Target, the phage gp6-like head-tail connector protein: MMISIEDIRNNCRIDDDSEDDLLRIYLAAAQETVKQFTGRNWYENEVPDTDPTGMLYNSAVDMAMLLLTANWYKNREAVSAINSAWLPFGVGFLLQPYRIMWGDS

Starting design, an 88-residue minibinder: SNEEFLSEEQREILAEVEDEFEDDILNLGRYFSNKSGVELEDEEVKEIMRDIVVEALKEVTPKTDEEREDFKYDLFRKFLEKLEELTQ

A model of the two together, with the target as the first chain:
Amino acid sequence: MMISIEDIRNNCRIDDDSEDDLLRIYLAAAQETVKQFTGRNWYENEVPDTDPTGMLYNSAVDMAMLLLTANWYKNREAVSAINSAWLPFGVGFLLQPYRIMWGDS
Amino acid sequence: SNEEFLSEEQREILAEVEDEFEDDILNLGRYFSNKSGVELEDEEVKEIMRDIVVEALKEVTPKTDEEREDFKYDLFRKFLEKLEELTQ
């Protein structure tokens, strides 16, 4: 359903679990970024009936989260990477179809 | 080879796009490789994007900020379509 720490490790070419605590922080940040960008809550298994705009994680959102975590991992010694408001182009491209456009109505 | 027919302006756009997109395309290439089991080397992935950019520049050289954004959107769409094709 959603990408795992192992998926992030494999993508970043990390051979052991020594940085898993850091990767968990990045994954949580990626989940929050997806939520804020799209305006939706995202779920692994079922969307509650009480949340009419919720969606299940899918491959596009998984790719976006992978790009975010990989970017932060590459720049992990540069605090500005996490503190920045900008997103990799690919993240916006992958998430745009799922945005709730509050200002359009 | 393909870039040898580009103007100086077009070569600058190519370099800027390649620099801006490098991390994204390498990470996407690894994602598709891991999911499909088809090996895509980093240099192959870079070449795929380079070819897409060069072909797009032969058709149009984006001038305005809006044209550049539309251009980049098309490049990414074509790139993902190509990765999906190669890993199907």

The target site is mostly helical. Its M63, L66, L67, F89 and F93 offer hydrophobic surface, while N11, R13 and K74 offer polar or charged partners. The binder meets them mainly with helices 1 and 3. All structures and outcomes here are computed predictions, untested by experiment.

## Candidate 1

Q: Binder F76, in helix 3, rests against target F89, G90 and F93. What does F76T do?

A: Predicted affinity falls sharply, and the starting sequence remains the working design. The binder can no longer be placed reliably. Small, polar threonine probably cannot cover the surface that the ring buries.

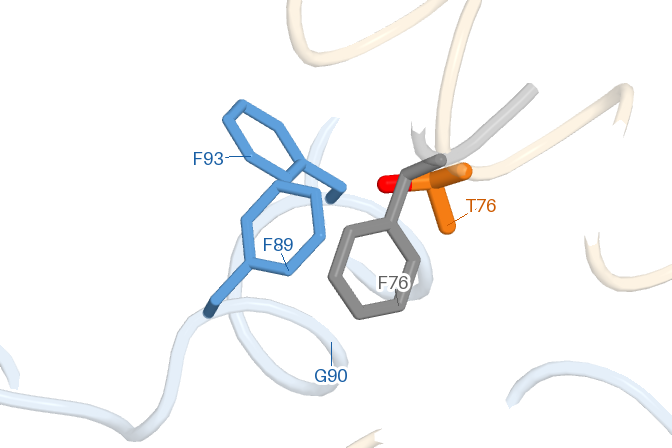
F76T beside target F89, G90 and F93, with the old side chain gray, the new one orange and target residues blue. Dashes in these pictures mark polar contacts in a single prediction; the discussion ignores those that don't recur across predictions.

## Candidate 2

Q: Binder Y73, also in helix 3, touches target F93. How does Y73N fare?

A: It is predicted to strengthen binding and joins the working design. Asparagine still touches target F93, so the contacts do not explain the gain.

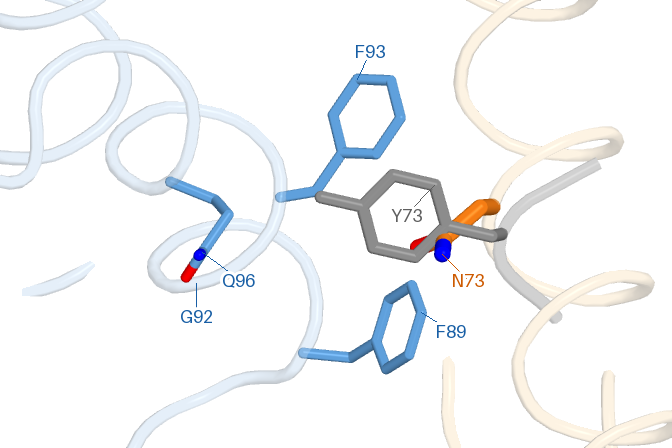
Y73N near target F89, G92, F93 and Q96.

## Candidate 3

Q: In helix 1, binder D23 forms a salt bridge with target K74, and binder D24 hydrogen-bonds to the target's G90 backbone. What follows from D23E+D24N?

A: The modelled interface deteriorates greatly. The salt bridge survives, but binder N24 bonds to the target's F89 backbone instead and touches its L67. Binder F76 gains target L94, while binder N27 and L80 lose target L67 and F93, respectively. This rearrangement may be costly, though neither mutation can be singled out.

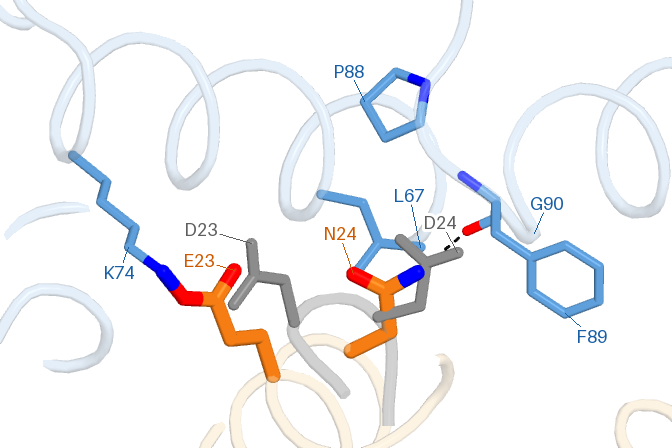
D23E+D24N with target L67, K74, F89 and G90.

## Candidate 4

Q: Binder R30 lies against target R13, with which binder D42 in helix 2 forms a salt bridge. Binder K72 and N73 touch target F89 and F93, respectively. What about R30Q+D42Y+K72Y+N73Y?

A: The set is predicted to weaken binding severely. No dependable pose emerges. Removing the salt bridge may contribute, but four simultaneous mutations obscure the cause.

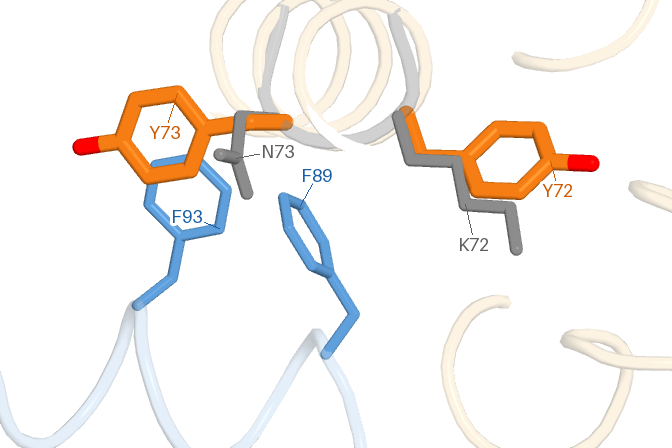
K72Y+N73Y near target F89 and F93, with the earlier binder overlaid on the new pose.

## Candidate 5

Q: Binder D24 bonds to the target's G90 backbone, and binder F76 covers target F89, G90 and F93. How does D24I+F76V compare?

A: Predicted affinity falls steeply, leaving the binder's placement uncertain. Isoleucine's side chain cannot hydrogen-bond and valine is much smaller than phenylalanine, so either could be responsible.

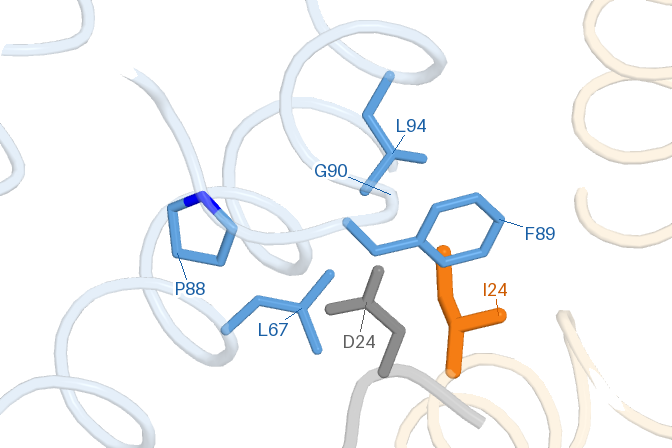
D24I among target L67, F89, G90 and L94.

## Candidate 6

Q: Binder N73 and F76 share target F93, and the latter also meets target F89 and G90. What does N73V+F76I do?

A: It is predicted to diminish binding greatly. Both positions keep target F93, but binder I76 trades target F89 and G90 for L94. Binder D23, D42 and K72 lose contacts with target K74, R13 and F89, respectively. New contacts with target D7 and S59 apparently fail to compensate.

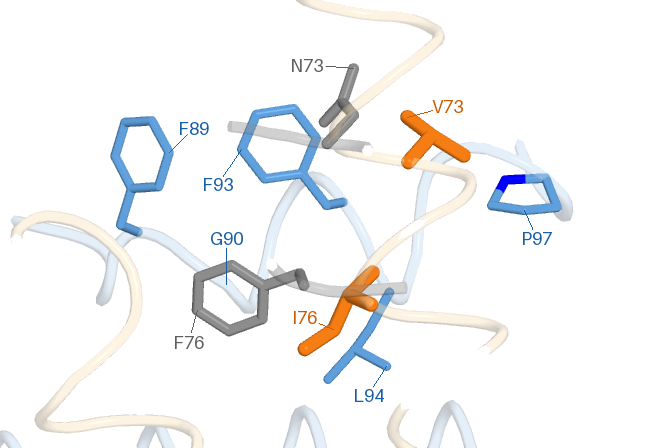
N73V+F76I with target F89, G90, F93 and L94.

## Candidate 7

Q: In helix 1, binder E20 grazes target F89, binder L28 meets target M63 and L67, and binder F32 meets target M63. Binder F76 covers target F89, G90 and F93. What comes of E20Y+L28I+F32D+F76M?

A: The modelled interface deteriorates badly. Binder Y20 settles against target F89 and binder I28 keeps both partners. However, binder D32 hardly reaches target M63, binder M76 misses target G90, and binder R30 stops packing against target R13. A charge beside hydrophobic surface and the loss of two rings are plausible causes.

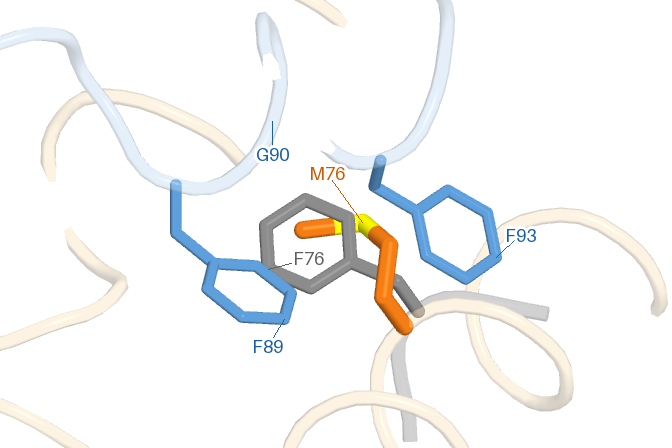
F76M against target F89, G90 and F93.

## Candidate 8

Q: In helix 1, binder F21 touches target F89, while binder N27 hydrogen-bonds to target N11 and touches target L67. How does F21M+N27Y fare?

A: Predicted affinity rises, and both mutations enter the working design. Binder M21 keeps target F89. Binder Y27 bonds to target N11 through its own backbone and spreads across target L67, A70 and N71. Binder D24 and R30 add packing against target L67 and N11, respectively. Tyrosine's wider coverage may help, although its effect is not isolated.

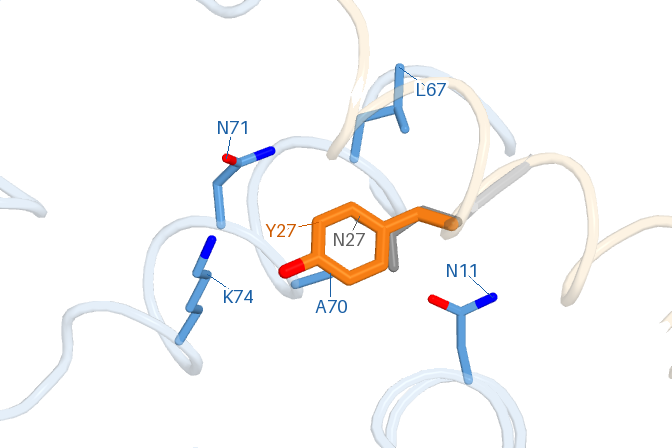
N27Y with target N11, L67, A70 and N71.

## Candidate 9

Q: Binder R30 touches target N11 and R13 and bonds to the former's backbone. Its helix 1 neighbour Y31 lies on target M63 and L66. What happens with R30L+Y31L?

A: The pair is predicted to weaken binding drastically, and no trustworthy arrangement is found. Leucines probably lack the reach and hydrogen-bonding groups to replace these two residues together.

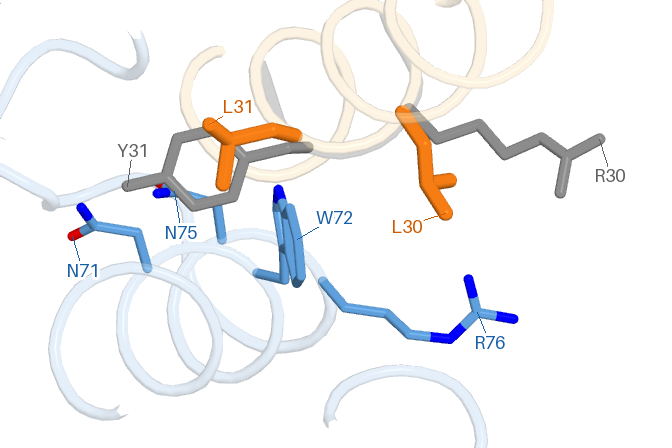
R30L+Y31L near target N71, W72, N75 and R76, with the earlier binder overlaid on the new pose.

## Candidate 10

Q: Binder L26 (helix 1), K58 and E59 (helix 2) and F71 (helix 3) have no lasting contact with the target. What does L26I+K58L+E59K+F71L do?

A: It is predicted to boost binding, and all four mutations are carried forward. The new residues do not engage the target either, so contacts cannot explain this. An effect on the binder's own fold is possible.

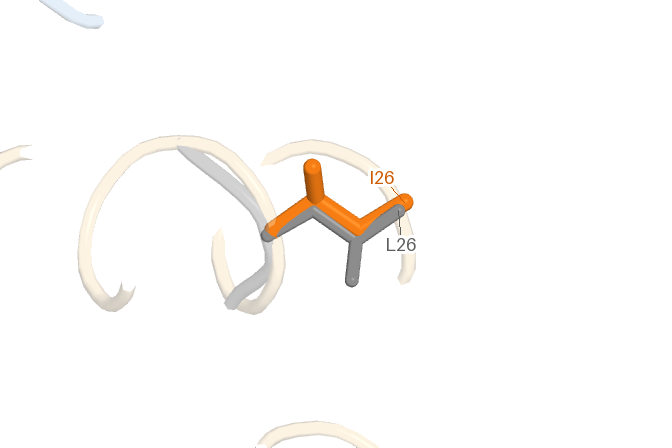
L26I, with no target residue close enough to draw.

## Candidate 11

Q: Binder D23 pairs with target K74, and binder F76 sits on target F89, G90 and F93. How does D23F+F76P compare?

A: Predicted affinity falls far, with no reliable placement of the binder. Phenylalanine cannot form the salt bridge, while proline removes a ring contact and may distort helix 3.

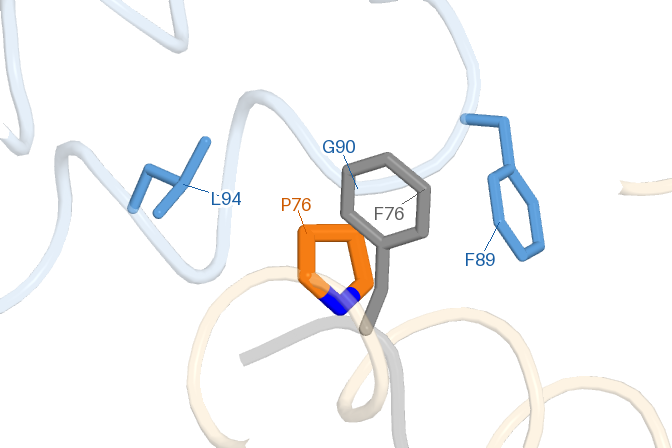
F76P near target F89, G90 and L94, with the earlier binder overlaid on the new pose.

## Candidate 12

Q: Binder Y27 covers target L67, A70 and N71, and binder Y31 covers target M63 and L66. Binder N73 touches target F93, while binder L71 has no regular partner. What about Y27N+Y31F+L71F+N73Y?

A: The modelled interface deteriorates markedly. Binder N27 retains target N11 and L67 but loses A70 and N71. Binder F31 keeps both partners, F71 stays unengaged, and Y73 adds target F89. Reduced coverage at position 27 is a plausible cause, but the other mutations may matter too.

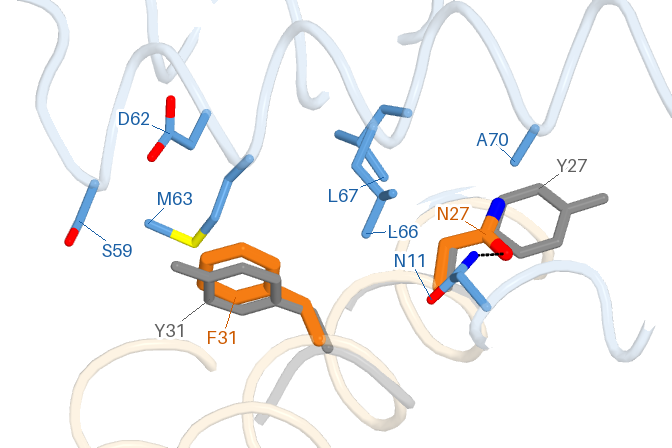
Y27N+Y31F with target N11, M63, L66, L67 and A70.

## Candidate 13

Q: Binder R30 bonds to the target's N11 backbone and leans on its N11 and R13, bringing two positive charges close. What does R30D do?

A: It is predicted to diminish binding. Aspartate forms a salt bridge with target R13 but gives up the hydrogen bond and packing, which seem to be worth more than the charge match.

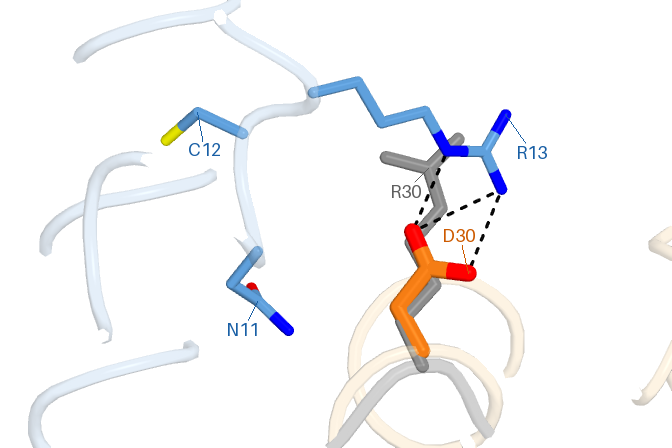
R30D beside target N11, C12 and R13.

## Candidate 14

Q: Binder D42 makes a salt bridge with target R13. How does D42Y fare alone?

A: Predicted affinity falls. Tyrosine finds no consistent partner. Binder helix 1 gains packing against target P88, F89 and N11, while binder Y27 loses target L67. The missing salt bridge is the likeliest cause.

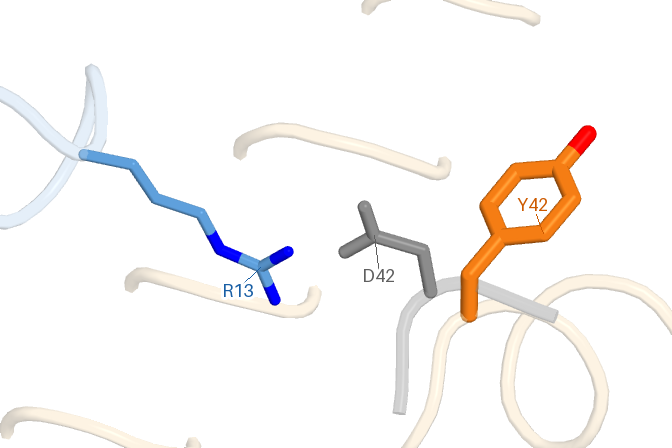
D42Y and target R13.

## Candidate 15

Q: Binder N73 touches target F93. What happens when N73Y alone restores the original residue?

A: Predicted affinity is about level, so the working design keeps asparagine. Tyrosine reaches both target F89 and F93 without evident benefit. Asparagine's earlier advantage may depend on the surrounding sequence.

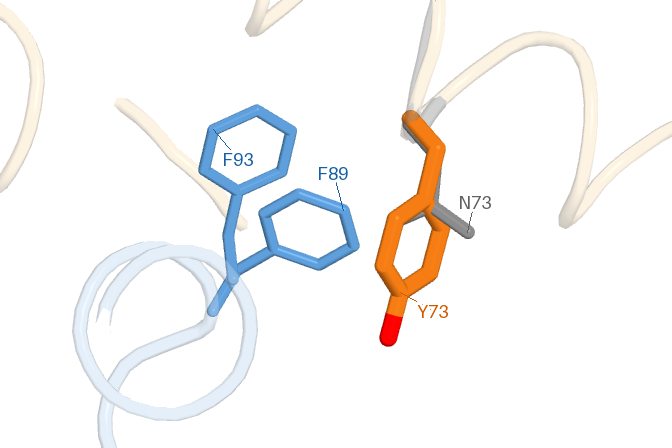
N73Y beside target F89 and F93.

## Candidate 16

Q: Binder M21 rests on target F89. What does M21N do?

A: Predicted binding hardly changes, and methionine stays. Asparagine only brushes target F89, and binder D24 loses a hydrogen bond to that residue's backbone. Both interactions appear dispensable here.

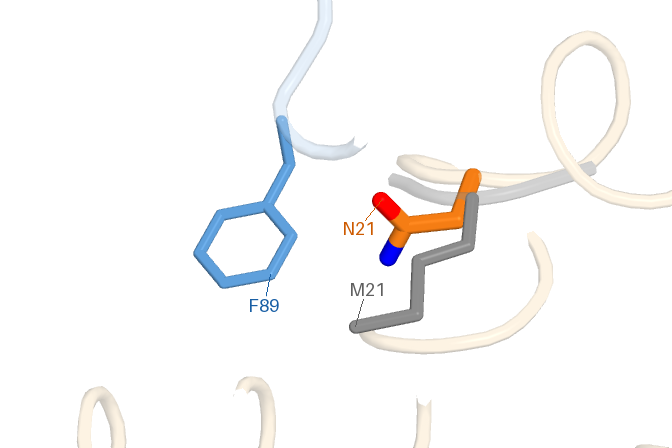
M21N and target F89.

## Candidate 17

Q: Binder L28 fits against target M63 and L67, and binder D42 pairs with target R13. What comes of L28W+D42E?

A: The pair is predicted to weaken binding greatly, and the pose becomes uncertain. Tryptophan may be too bulky, or the longer glutamate may misplace its charge.

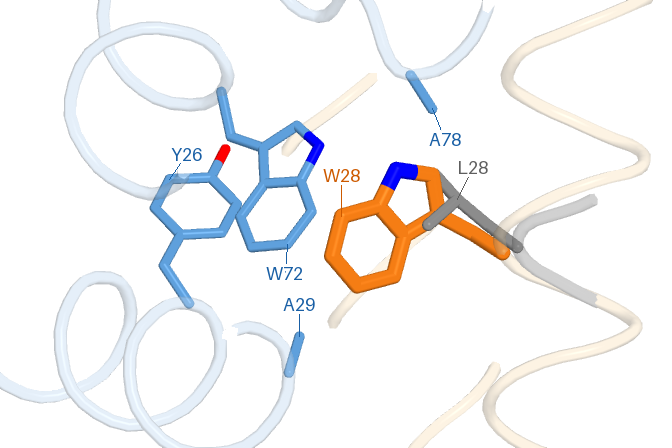
L28W near target Y26, A29, W72 and A78, with the earlier binder overlaid on the new pose.

## Candidate 18

Q: Binder N34, in helix 1, just skims target N10 and N11. How does N34S compare?

A: Predicted affinity holds roughly steady, and the mutation is not kept. Serine has no persistent contact, while binder K35 gains a salt bridge with target D7. Position 34 seems peripheral.

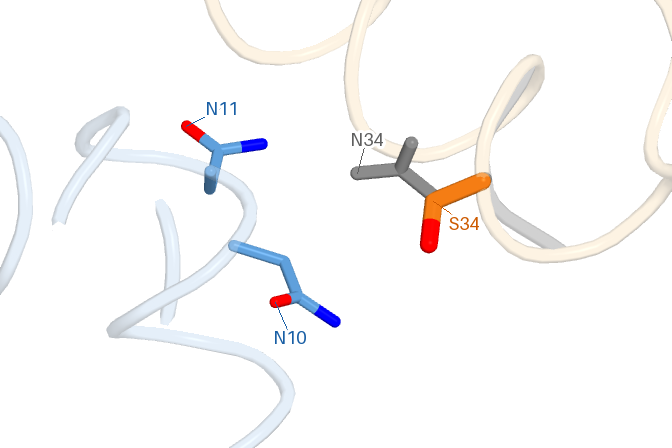
N34S near target N10 and N11.

## Candidate 19

Q: Binder F32 touches target M63, and binder R77 in helix 3 touches target F93. What does F32Y+R77K do?

A: The modelled interface is essentially unchanged, and the working design stands. Both contacts persist, probably because the mutations preserve an aromatic ring and a long, positive side chain.

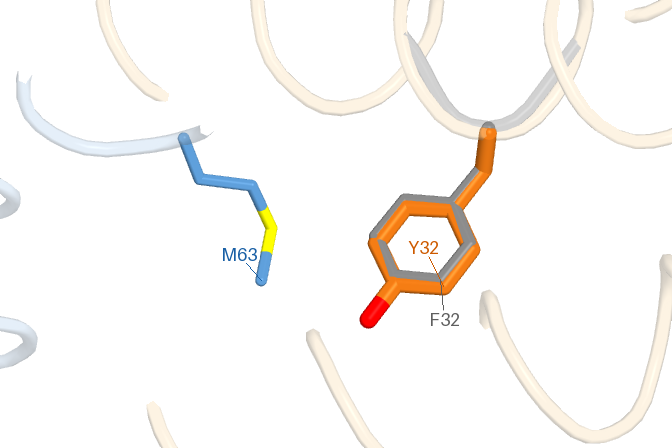
F32Y against target M63.

## The resulting design

The best design carries F21M+L26I+N27Y+K58L+E59K+F71L+Y73N, from candidates 2, 8 and 10. Its interface is modelled with confidence, and it is predicted to bind far better than the starting design.

Final sequence: SNEEFLSEEQREILAEVEDEMEDDIIYLGRYFSNKSGVELEDEEVKEIMRDIVVEALLKVTPKTDEEREDLKNDLFRKFLEKLEELTQ

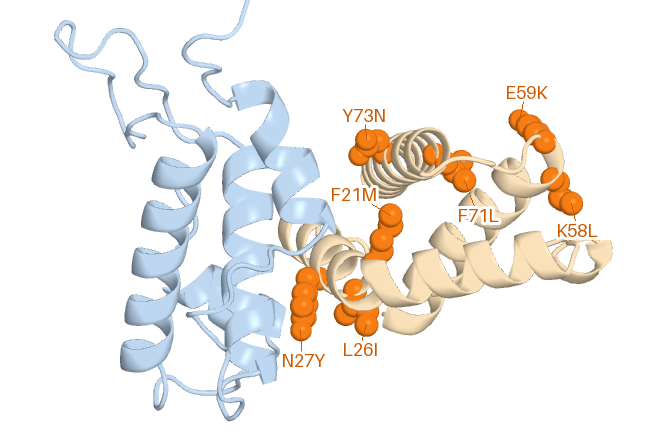
The final complex, with the target pale blue, the binder pale orange and side chains that differ from the start as orange spheres.

## What this target wants

The predictions favor phenylalanine at binder position 76, spanning target F89, G90 and F93. Every candidate replacing it fares far worse, although only threonine is tested alone. On helix 1, they favor binder Y27, L28 and Y31 over the target surface formed by M63, L66, L67, A70 and N71, with phenylalanine or tyrosine at binder position 32. That evidence comes from combined mutations.

Among polar contacts, the predictions favor a long arginine at binder position 30 against target N11 and R13, and aspartate at binder position 42 to pair with target R13. Less directly, they support keeping binder D23 and D24 for target K74 and the target's F89 and G90 backbone.

Binder positions 21, 34, 73 and 77 tolerate some variation, and mutations away from the interface can help. The predictions argue against shrinking the central aromatic residues, removing the salt bridge at binder position 42, or sacrificing packing and a hydrogen bond merely to match charges.